User: How can a small protein grip a site where greasy side chains on helices and loops lie among charged ones? The target is a ketosteroid isomerase-like protein from Azoarcus.

Target: MNDKTLSGNADQAAVREVLERWLAAARKSDLDGIFSCYADEIVAYDAILALRIAGTEAYRKHWQACIEMCPGPVLFQMGELKVEAGTDVAFAFYLLRCGAVDDKGAEQASWMRVTVCLKKKAAGWRIVHEHFSAPFDPQTNKAMFNLAP

Starting minibinder: FYFDEYEVEKPGLVAWAKLEKDDDGNNVARVYARRDGRTTLVDSVSFPPGENPVLMNASLEEAGDDDYLVVRMLTLLDGESSVRVAVVNLDR

Backbone model:
């Protein structure tokens, strides 16, 4: 009798592949690659600006604006990835170092917390929700971008 | 940092941008410079009501005999994100 552990391992591997594809695309500022990972009904809680961003049209504009802000090569590094996958829904969480190299060659990057929710579509797993955040200092109301694993 | 204050420096000059509020409660990015221990408010970049910027980065640039602060901001207005770049002459 096959147990659900074997099926869950295959689904966990498939979800990891989606997140790796997202990371590779993000490192290249490849919007089409990034958006191949999202479902049409994506809802994002980005760390900045809006309380929420719903749908791929609005989220693509937000991604485009963020990419345009980068002064040089982008930096993305994933750490502490955990994936839990069922047969039709999954979630993952990890730490993400993100930022850019400035015009003096210095890395300007911070670690953020990321939670991702996925659904299995006919064409494969797709991200339906992601949440990026940094903790903030309640005495100053400032985000804490100096934290690291 | 990227969101409400960003500071850059070179020998003899420290410059920064800070998100503040004007007298009407609207967002304004104020640009400061410090030379020889003296801090001055060099310029302000105003935003209309309802526009919410964040400071993403800033850099010092030299052009001719002047220093400039290039301030890059991401803004939100009516649910839509866009880019705003301000180029501030620190010597005028």
């Amino acid at each position: 009798m096959n147990d659900k552990t074997l099926s869950g391992n295959a689904d966990q591997a498939a979800v990891r592949e989606v997140l790796e594809r997202w990371l590779a695309a993000a490192r290249k500022s490849d919007l089409d690659g990034i958006f191949s990972c999202y479902a049409d009904e994506i809802v994002a809680y980005d760390a900045i600006l809006a309380l929420r961003i719903a749908g791929t049209e609005a989220y693509r504009k937000h991604w485009q604006a963020c990419i345009e802000m980068c002064p040089g090569p982008v930096l993305f590094q994933m750490g502490e990835l955990k994936v839990e996958a069922g047969t039709d829904v999954a979630f993952a969480f990890y730490l993400l170092r993100c930022g850019a190299v400035d015009d003096k060659g210095a890395e300007q990057a911070s670690w953020m917390r990321v939670t991702v929710c996925l659904k299995k579509k006919a064409a494969g797993w797709r991200i339906v929700h992601e949440h990026f955040s940094a903790p903030f200092d309640p005495q100053t109301n400032k985000a804490m971008f100096n934290l690291a694993p | 940092f990227y969101f409400d204050e960003y500071e850059v420096e070179k020998p003899g000059l420290v410059a920064w941008a800070k998100l503040e509020k004007d007298d009407d409660g609207n967002n304004v990015a104020r640009v400061y410079a410090r030379r020889d221990g003296r801090t001055t408010l060099v310029d302000s970049v105003s935003f209309p009501p309802g526009e919410n910027p964040v400071l993403m980065n800033a850099s010092l640039e030299e052009a001719g005999d002047d220093d400039y602060l290039v301030v890059r901001m991401l803004t939100l207005l009516d649910g839509e994100s866009s880019v705003r770049v301000a180029v501030v002459n620190l010597d005028r």

Expert: It has to cover nonpolar groups such as the target's Ile48, Leu49, Met69 and Phe145 while accommodating the charges around them. All structures and binding outcomes here are computed, with no affinity measurements behind them. Each variant carries substitutions in the binder and is compared with the reference, the best design up to that point.

User: Which direction does predicted binding move with asparagine in place of Ser59?

Expert: Nowhere; it stays about flat, so the starting design remains the reference. On strand 5, either small polar side chain only grazes target Asp103, probably leaving little to gain or lose.

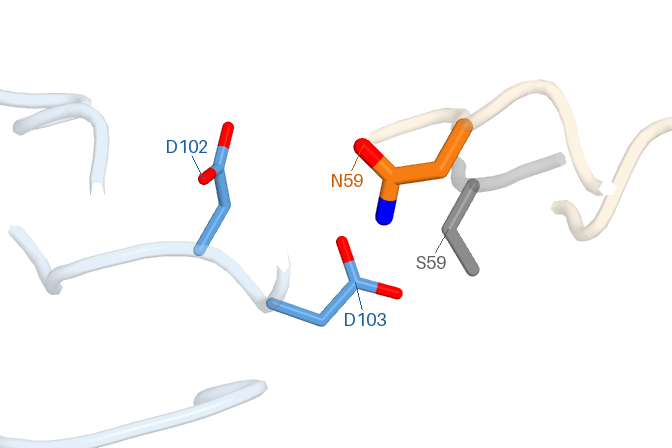
Asparagine in place of Ser59 near target Asp102 and Asp103, with the old side chain gray, the new one orange and target residues blue. Each close-up shows one of several predicted models, with close polar atoms joined by dashes; the text goes by what most predictions agree on, which may be fewer bonds.

User: Is predicted binding lower or higher with leucine in place of Phe3 and isoleucine in place of Thr75?

Expert: Lower, and no reliable bound structure emerges. Phe3, in the binder's N-terminal loop, rests against target Ile48 and Phe145, whereas Thr75 on strand 6 only brushes target Leu49. Losing the ring is the likelier cause, though the substitutions come together.

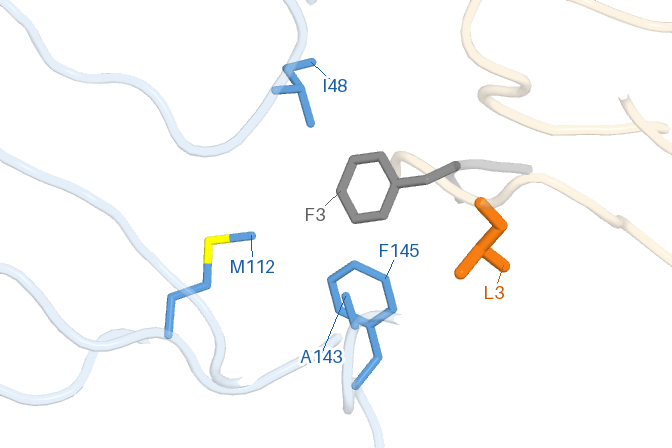
Leucine in place of Phe3, with target Ile48, Met112, Ala143 and Phe145.

User: Up, down or flat: what is predicted for threonine in place of Phe3?

Expert: Down, again without a dependable pose. Here the loss belongs to position 3 alone. A short, partly polar side chain presumably cannot cover target Ile48 and Phe145 as a broad aromatic ring does.

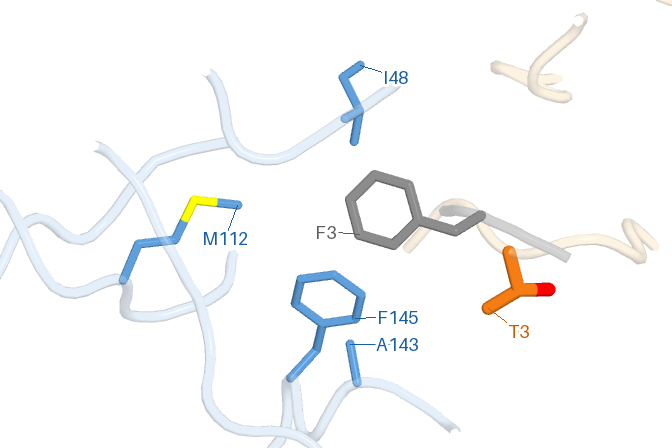
Threonine in place of Phe3, with target Ile48, Met112, Ala143 and Phe145.

User: Before I order alanine in place of Glu9, aspartate in place of Ser59 and isoleucine in place of Leu76, are they expected to hurt binding?

Expert: Yes, predicted binding suffers, and the pose becomes uncertain. Glu9 on strand 1 and Ser59 only skim target Lys104 and Asp103, while Leu76 on strand 6 lies against target Leu49 and Ala50. Isoleucine's different branching might fit poorly, or aspartate might repel target Asp103; the effects cannot be separated.

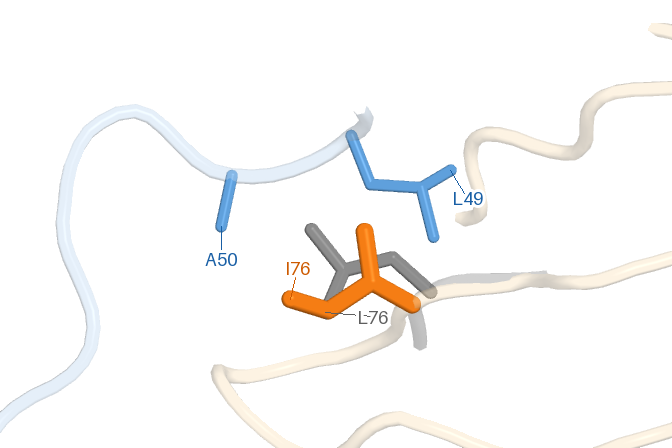
Isoleucine in place of Leu76, with target Leu49 and Ala50.

User: Is modelled binding gained or reduced with tyrosine in place of Arg72 and tryptophan in place of Leu74?

Expert: Reduced, with no convincing complex. Both sit on strand 6, where Arg72 leans on target Met69 and Leu74 nestles among target Leu49, Ala65, Cys66 and Met69. Two bulky rings may overcrowd this patch.

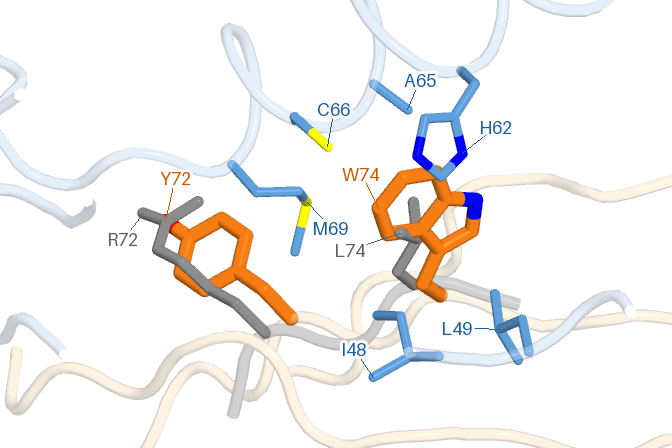
Tyrosine in place of Arg72 and tryptophan in place of Leu74, with target Leu49, Ala65, Cys66 and Met69.

User: Which way does predicted binding go with proline in place of Phe3 and isoleucine in place of Leu74?

Expert: Downward, and the binder cannot be placed reliably. Proline removes the ring that meets target Ile48 and Phe145 and constrains the loop. That could be enough, so isoleucine's fit against target Leu49 and Met69 remains unknown.

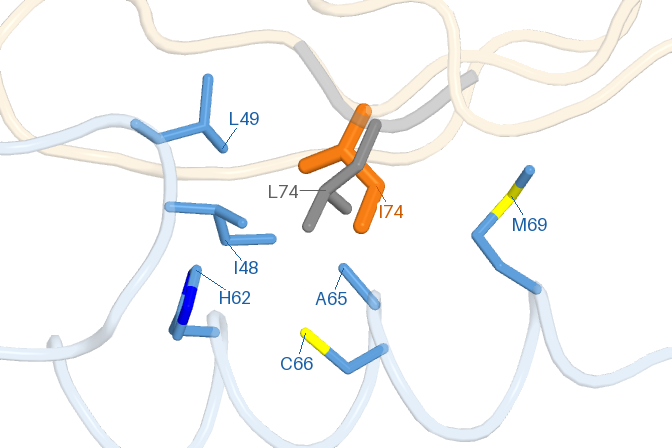
Isoleucine in place of Leu74, with target Leu49, Ala65, Cys66 and Met69.

User: Is computed binding lower or higher with arginine in place of Thr75?

Expert: Neither; essentially the same, and the reference stands. Both residues make only glancing contact with target Leu49. Side chains alternate faces along a strand, so this one probably points away from the surface that binder Leu74 and Leu76 present.

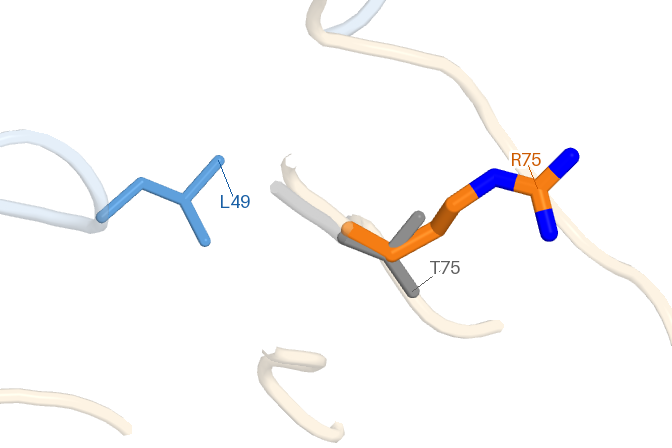
Arginine in place of Thr75, near target Leu49.

User: Up, down or flat for predicted binding with leucine in place of Phe1?

Expert: Flat, so Phe1 stays. At the binder's N-terminus, the ring touches target Phe145, while leucine finds no lasting partner. That contact seems to contribute little in this design.

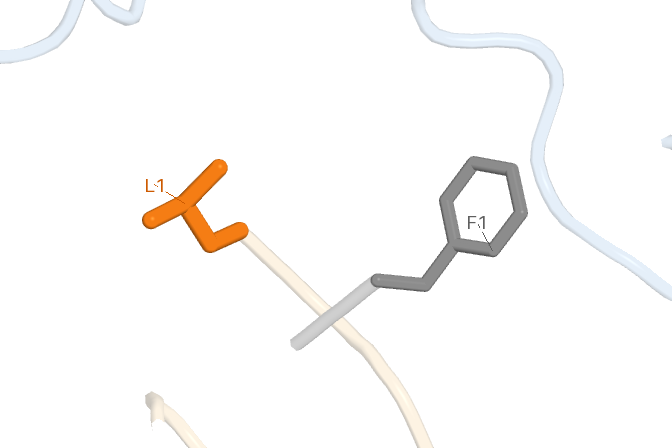
Leucine in place of Phe1, with the old binder overlaid on the new pose and no target residue near enough to draw.

User: Before I order lysine in place of Asp4, is it expected to hurt binding?

Expert: Yes, predicted binding suffers, with no trustworthy pose. Asp4, in the N-terminal loop, forms a salt bridge with target Lys142. Reversing the charge likely turns attraction into repulsion.

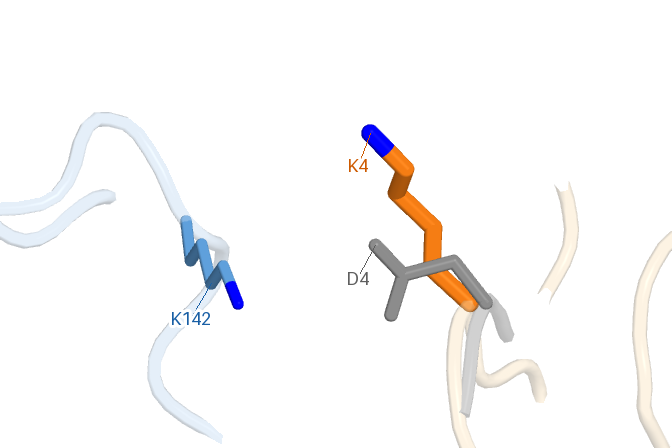
Lysine in place of Asp4, with target Lys142.

User: Is predicted binding gained or reduced with glutamate in place of Ser81?

Expert: Gained, and this becomes the reference. Ser81 on strand 7 touches and hydrogen-bonds to target His62. Glutamate keeps both interactions and also reaches target Leu49, so its extra length may be what helps. Binder Val54 picks up target Ile48 and binder Met56 picks up target Cys66, although binder Leu74 and Val83 lose target Ala65.

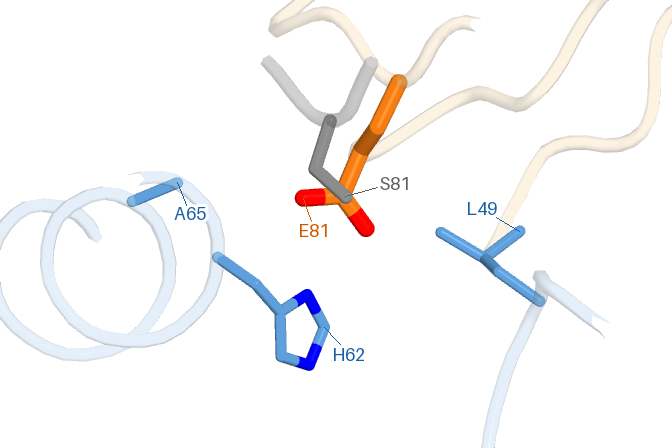
Glutamate in place of Ser81, with target Leu49, His62 and Ala65.

User: Which direction does modelled binding move with glutamate in place of Pro53?

Expert: Downward. On strand 5, glutamate lies against target Leu49, which proline hardly reaches. Yet despite some new contacts elsewhere, binder Val54 loses target Ile48 and Leu49, and binder Met56 loses target Cys66. Proline's rigidity may hold this strand in position.

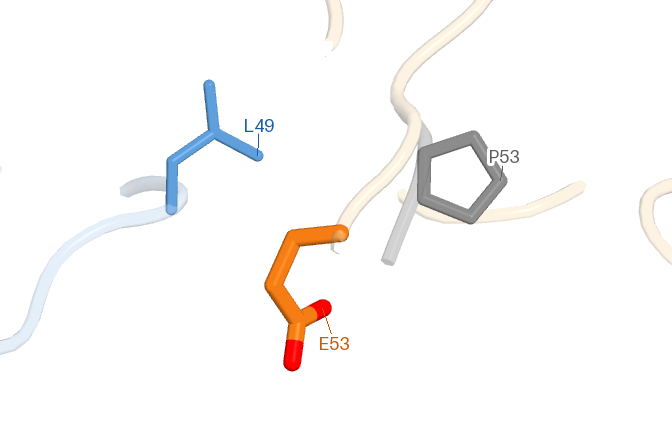
Glutamate in place of Pro53, with target Leu49.

User: Is predicted binding lower or higher with glutamate in place of Leu41 and valine in place of Leu74?

Expert: Much higher, and both join Glu81 in the new reference. Position 41, on strand 4, has no stable target contact either way. Valine keeps target Leu49 and Met69 and adds Ala65. Binder Phe3, Arg72 and Val83 gain target Met112, Pro71 and Ala65, respectively, while binder Asn57 loses its hydrogen bond to the target Met69 backbone. Valine might let the sheet settle closer, but an indirect effect of Glu41 is also possible.

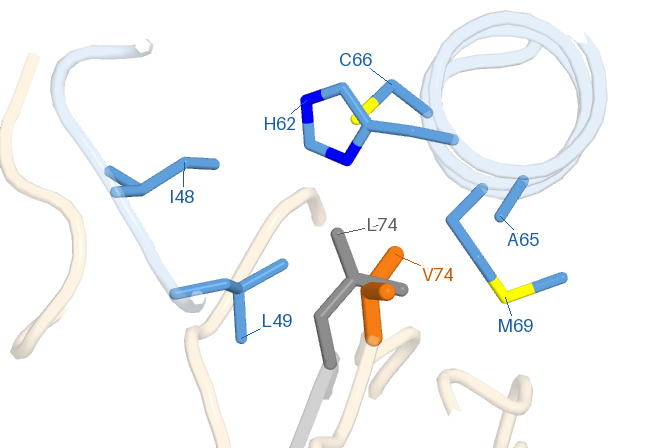
Valine in place of Leu74, with target Leu49, Ala65, Cys66 and Met69.

User: Up, down or flat: what is predicted for glutamine in place of Phe1?

Expert: Sharply down, leaving no credible pose. In this reference, Phe1 lies on target Gln108 and Ala109, and its backbone hydrogen-bonds to target Ser110. The ring may now anchor the terminus in a way polar glutamine cannot. The earlier, tolerated leucine is nonpolar and belongs to a design with different contacts here.

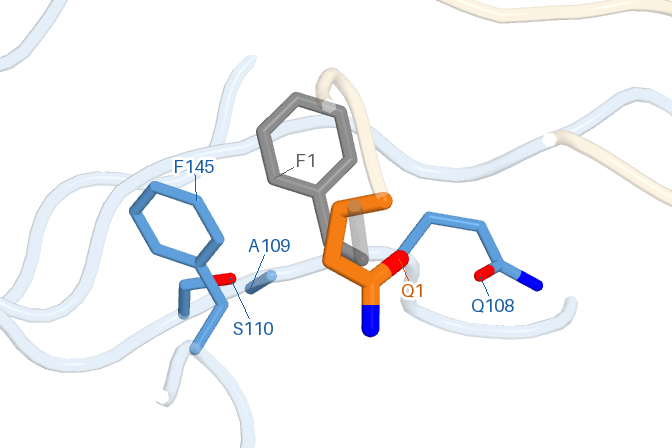
Glutamine in place of Phe1, with target Gln108, Ala109, Ser110 and Phe145.

User: Before I order aspartate in place of Gly50, isoleucine in place of Leu60 and leucine in place of Val74, are they expected to hurt binding?

Expert: Yes, predicted binding suffers greatly. Loop position 50 has no stable target contact before or after. Position 60, on strand 5, loses its backbone hydrogen bond to target Asp103, and position 74 loses target Ala65. Binder Phe1 also lets go of target Ser110, and binder Phe3 of target Ile48 and Met112. No single substitution can be blamed.

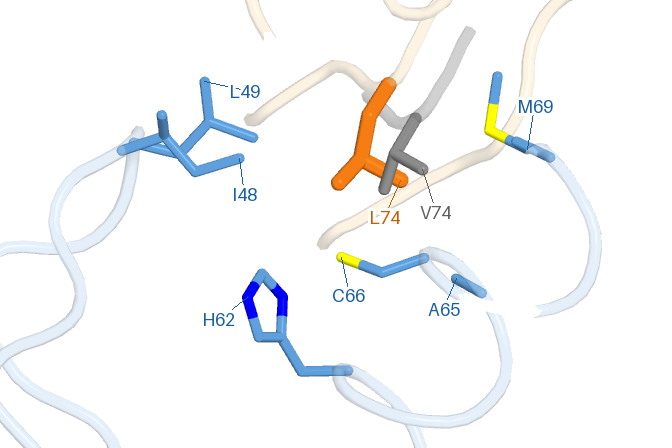
Leucine in place of Val74, with target Leu49, Ala65, Cys66 and Met69.

User: Is computed binding gained or reduced with asparagine in place of Asp36 and leucine in place of Val74?

Expert: Greatly reduced. Loop position 36 stays clear of the target. Leucine holds only target Leu49, giving up Ala65 and Met69, while binder Arg72 and Val83 lose target Pro71 and Ala65. Looser packing against the helix may explain the drop, though Asn36 could contribute indirectly.

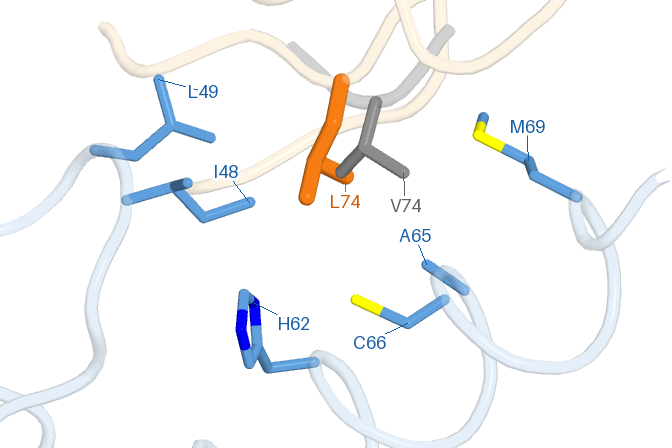
Leucine in place of Val74, with target Leu49, Ala65, Cys66 and Met69.

User: Which direction does predicted binding move with isoleucine in place of Leu60, leucine in place of Val74 and lysine in place of Val83?

Expert: Upward, and all three enter the reference. Lys83 on strand 7 keeps valine's contacts with target Ala65 and Met69 and adds a salt bridge to target Glu68. Leucine now meets target Leu49, Ala65, Cys66 and Met69, while Ile60 loses the backbone hydrogen bond to target Asp103. Binder Tyr6 and Glu7 engage target Gln108. Lysine's greasy stem and charged tip plausibly suit this edge, but its effect is not isolated. Leucine's fit at 74 seems to depend on the accompanying substitutions.

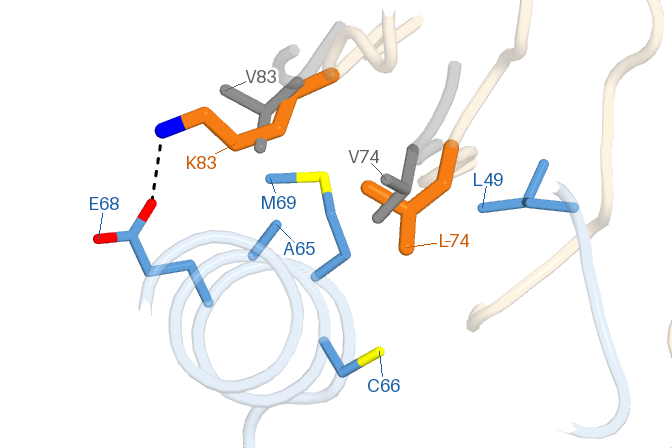
Leucine in place of Val74 and lysine in place of Val83, with target Leu49, Ala65, Cys66, Glu68 and Met69.

User: Is predicted binding lower or higher with glutamine in place of Phe1 and tryptophan in place of both Met56 and Met73?

Expert: Much lower. Glutamine gives up target Gly99 and Ser110 and scarcely reaches Gln108, which binder Tyr6 and Glu7 release. Trp56 on strand 5 keeps target Cys66 and Met69, adding Ile48 and a hydrogen bond to the Met69 backbone. Position 73 on strand 6 only grazes target Met69 either way. Glutamine is the main suspect, given its earlier result alone.

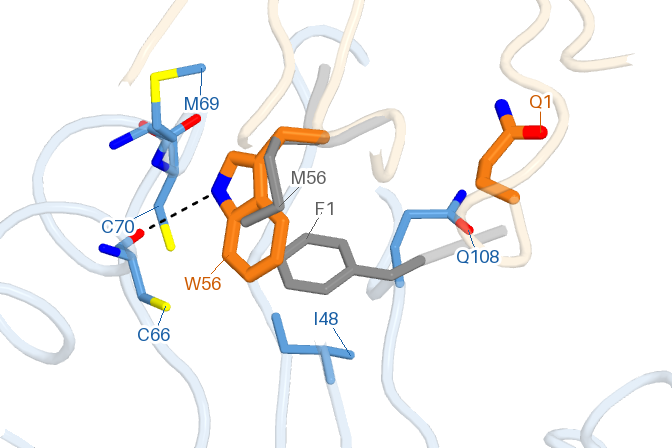
Glutamine in place of Phe1 and tryptophan in place of Met56, with the old binder overlaid on the new pose and target Ile48, Cys66, Met69 and Gln108 shown.

User: Which design comes out best, and what does this target want?

Expert: The best carries Glu41, Ile60, Glu81 and Lys83, with position 74 back to leucine. Its modelled interface is confident, and it is predicted to bind far better than the start.

Final design: FYFDEYEVEKPGLVAWAKLEKDDDGNNVARVYARRDGRTTEVDSVSFPPGENPVLMNASIEEAGDDDYLVVRMLTLLDGEESKRVAVVNLDR

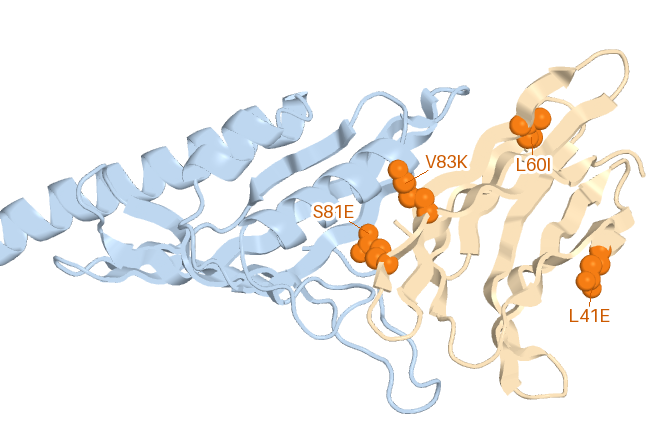
The final complex, with the target pale blue, the binder pale orange and side chains differing from the start as orange spheres.

The predictions favor a nonpolar strand face, with binder Val54, Met56, Leu76 and leucine or valine at 74 covering target Ile48, Leu49, Ala50, Ala65, Cys66 and Met69. Around it, they favor long charged side chains: binder Glu81 at target His62 and, less certainly, binder Lys83 at target Glu68. In the N-terminal loop, they favor phenylalanine at 1 near target Gly99 and Ser110, an aromatic ring at 3 against target Ile48 and Phe145, and an acid at 4 facing target Lys142.

They disfavor glutamine at 1, smaller side chains at 3, lysine at 4, glutamate in place of Pro53, and bulky rings at 72 and 74 together.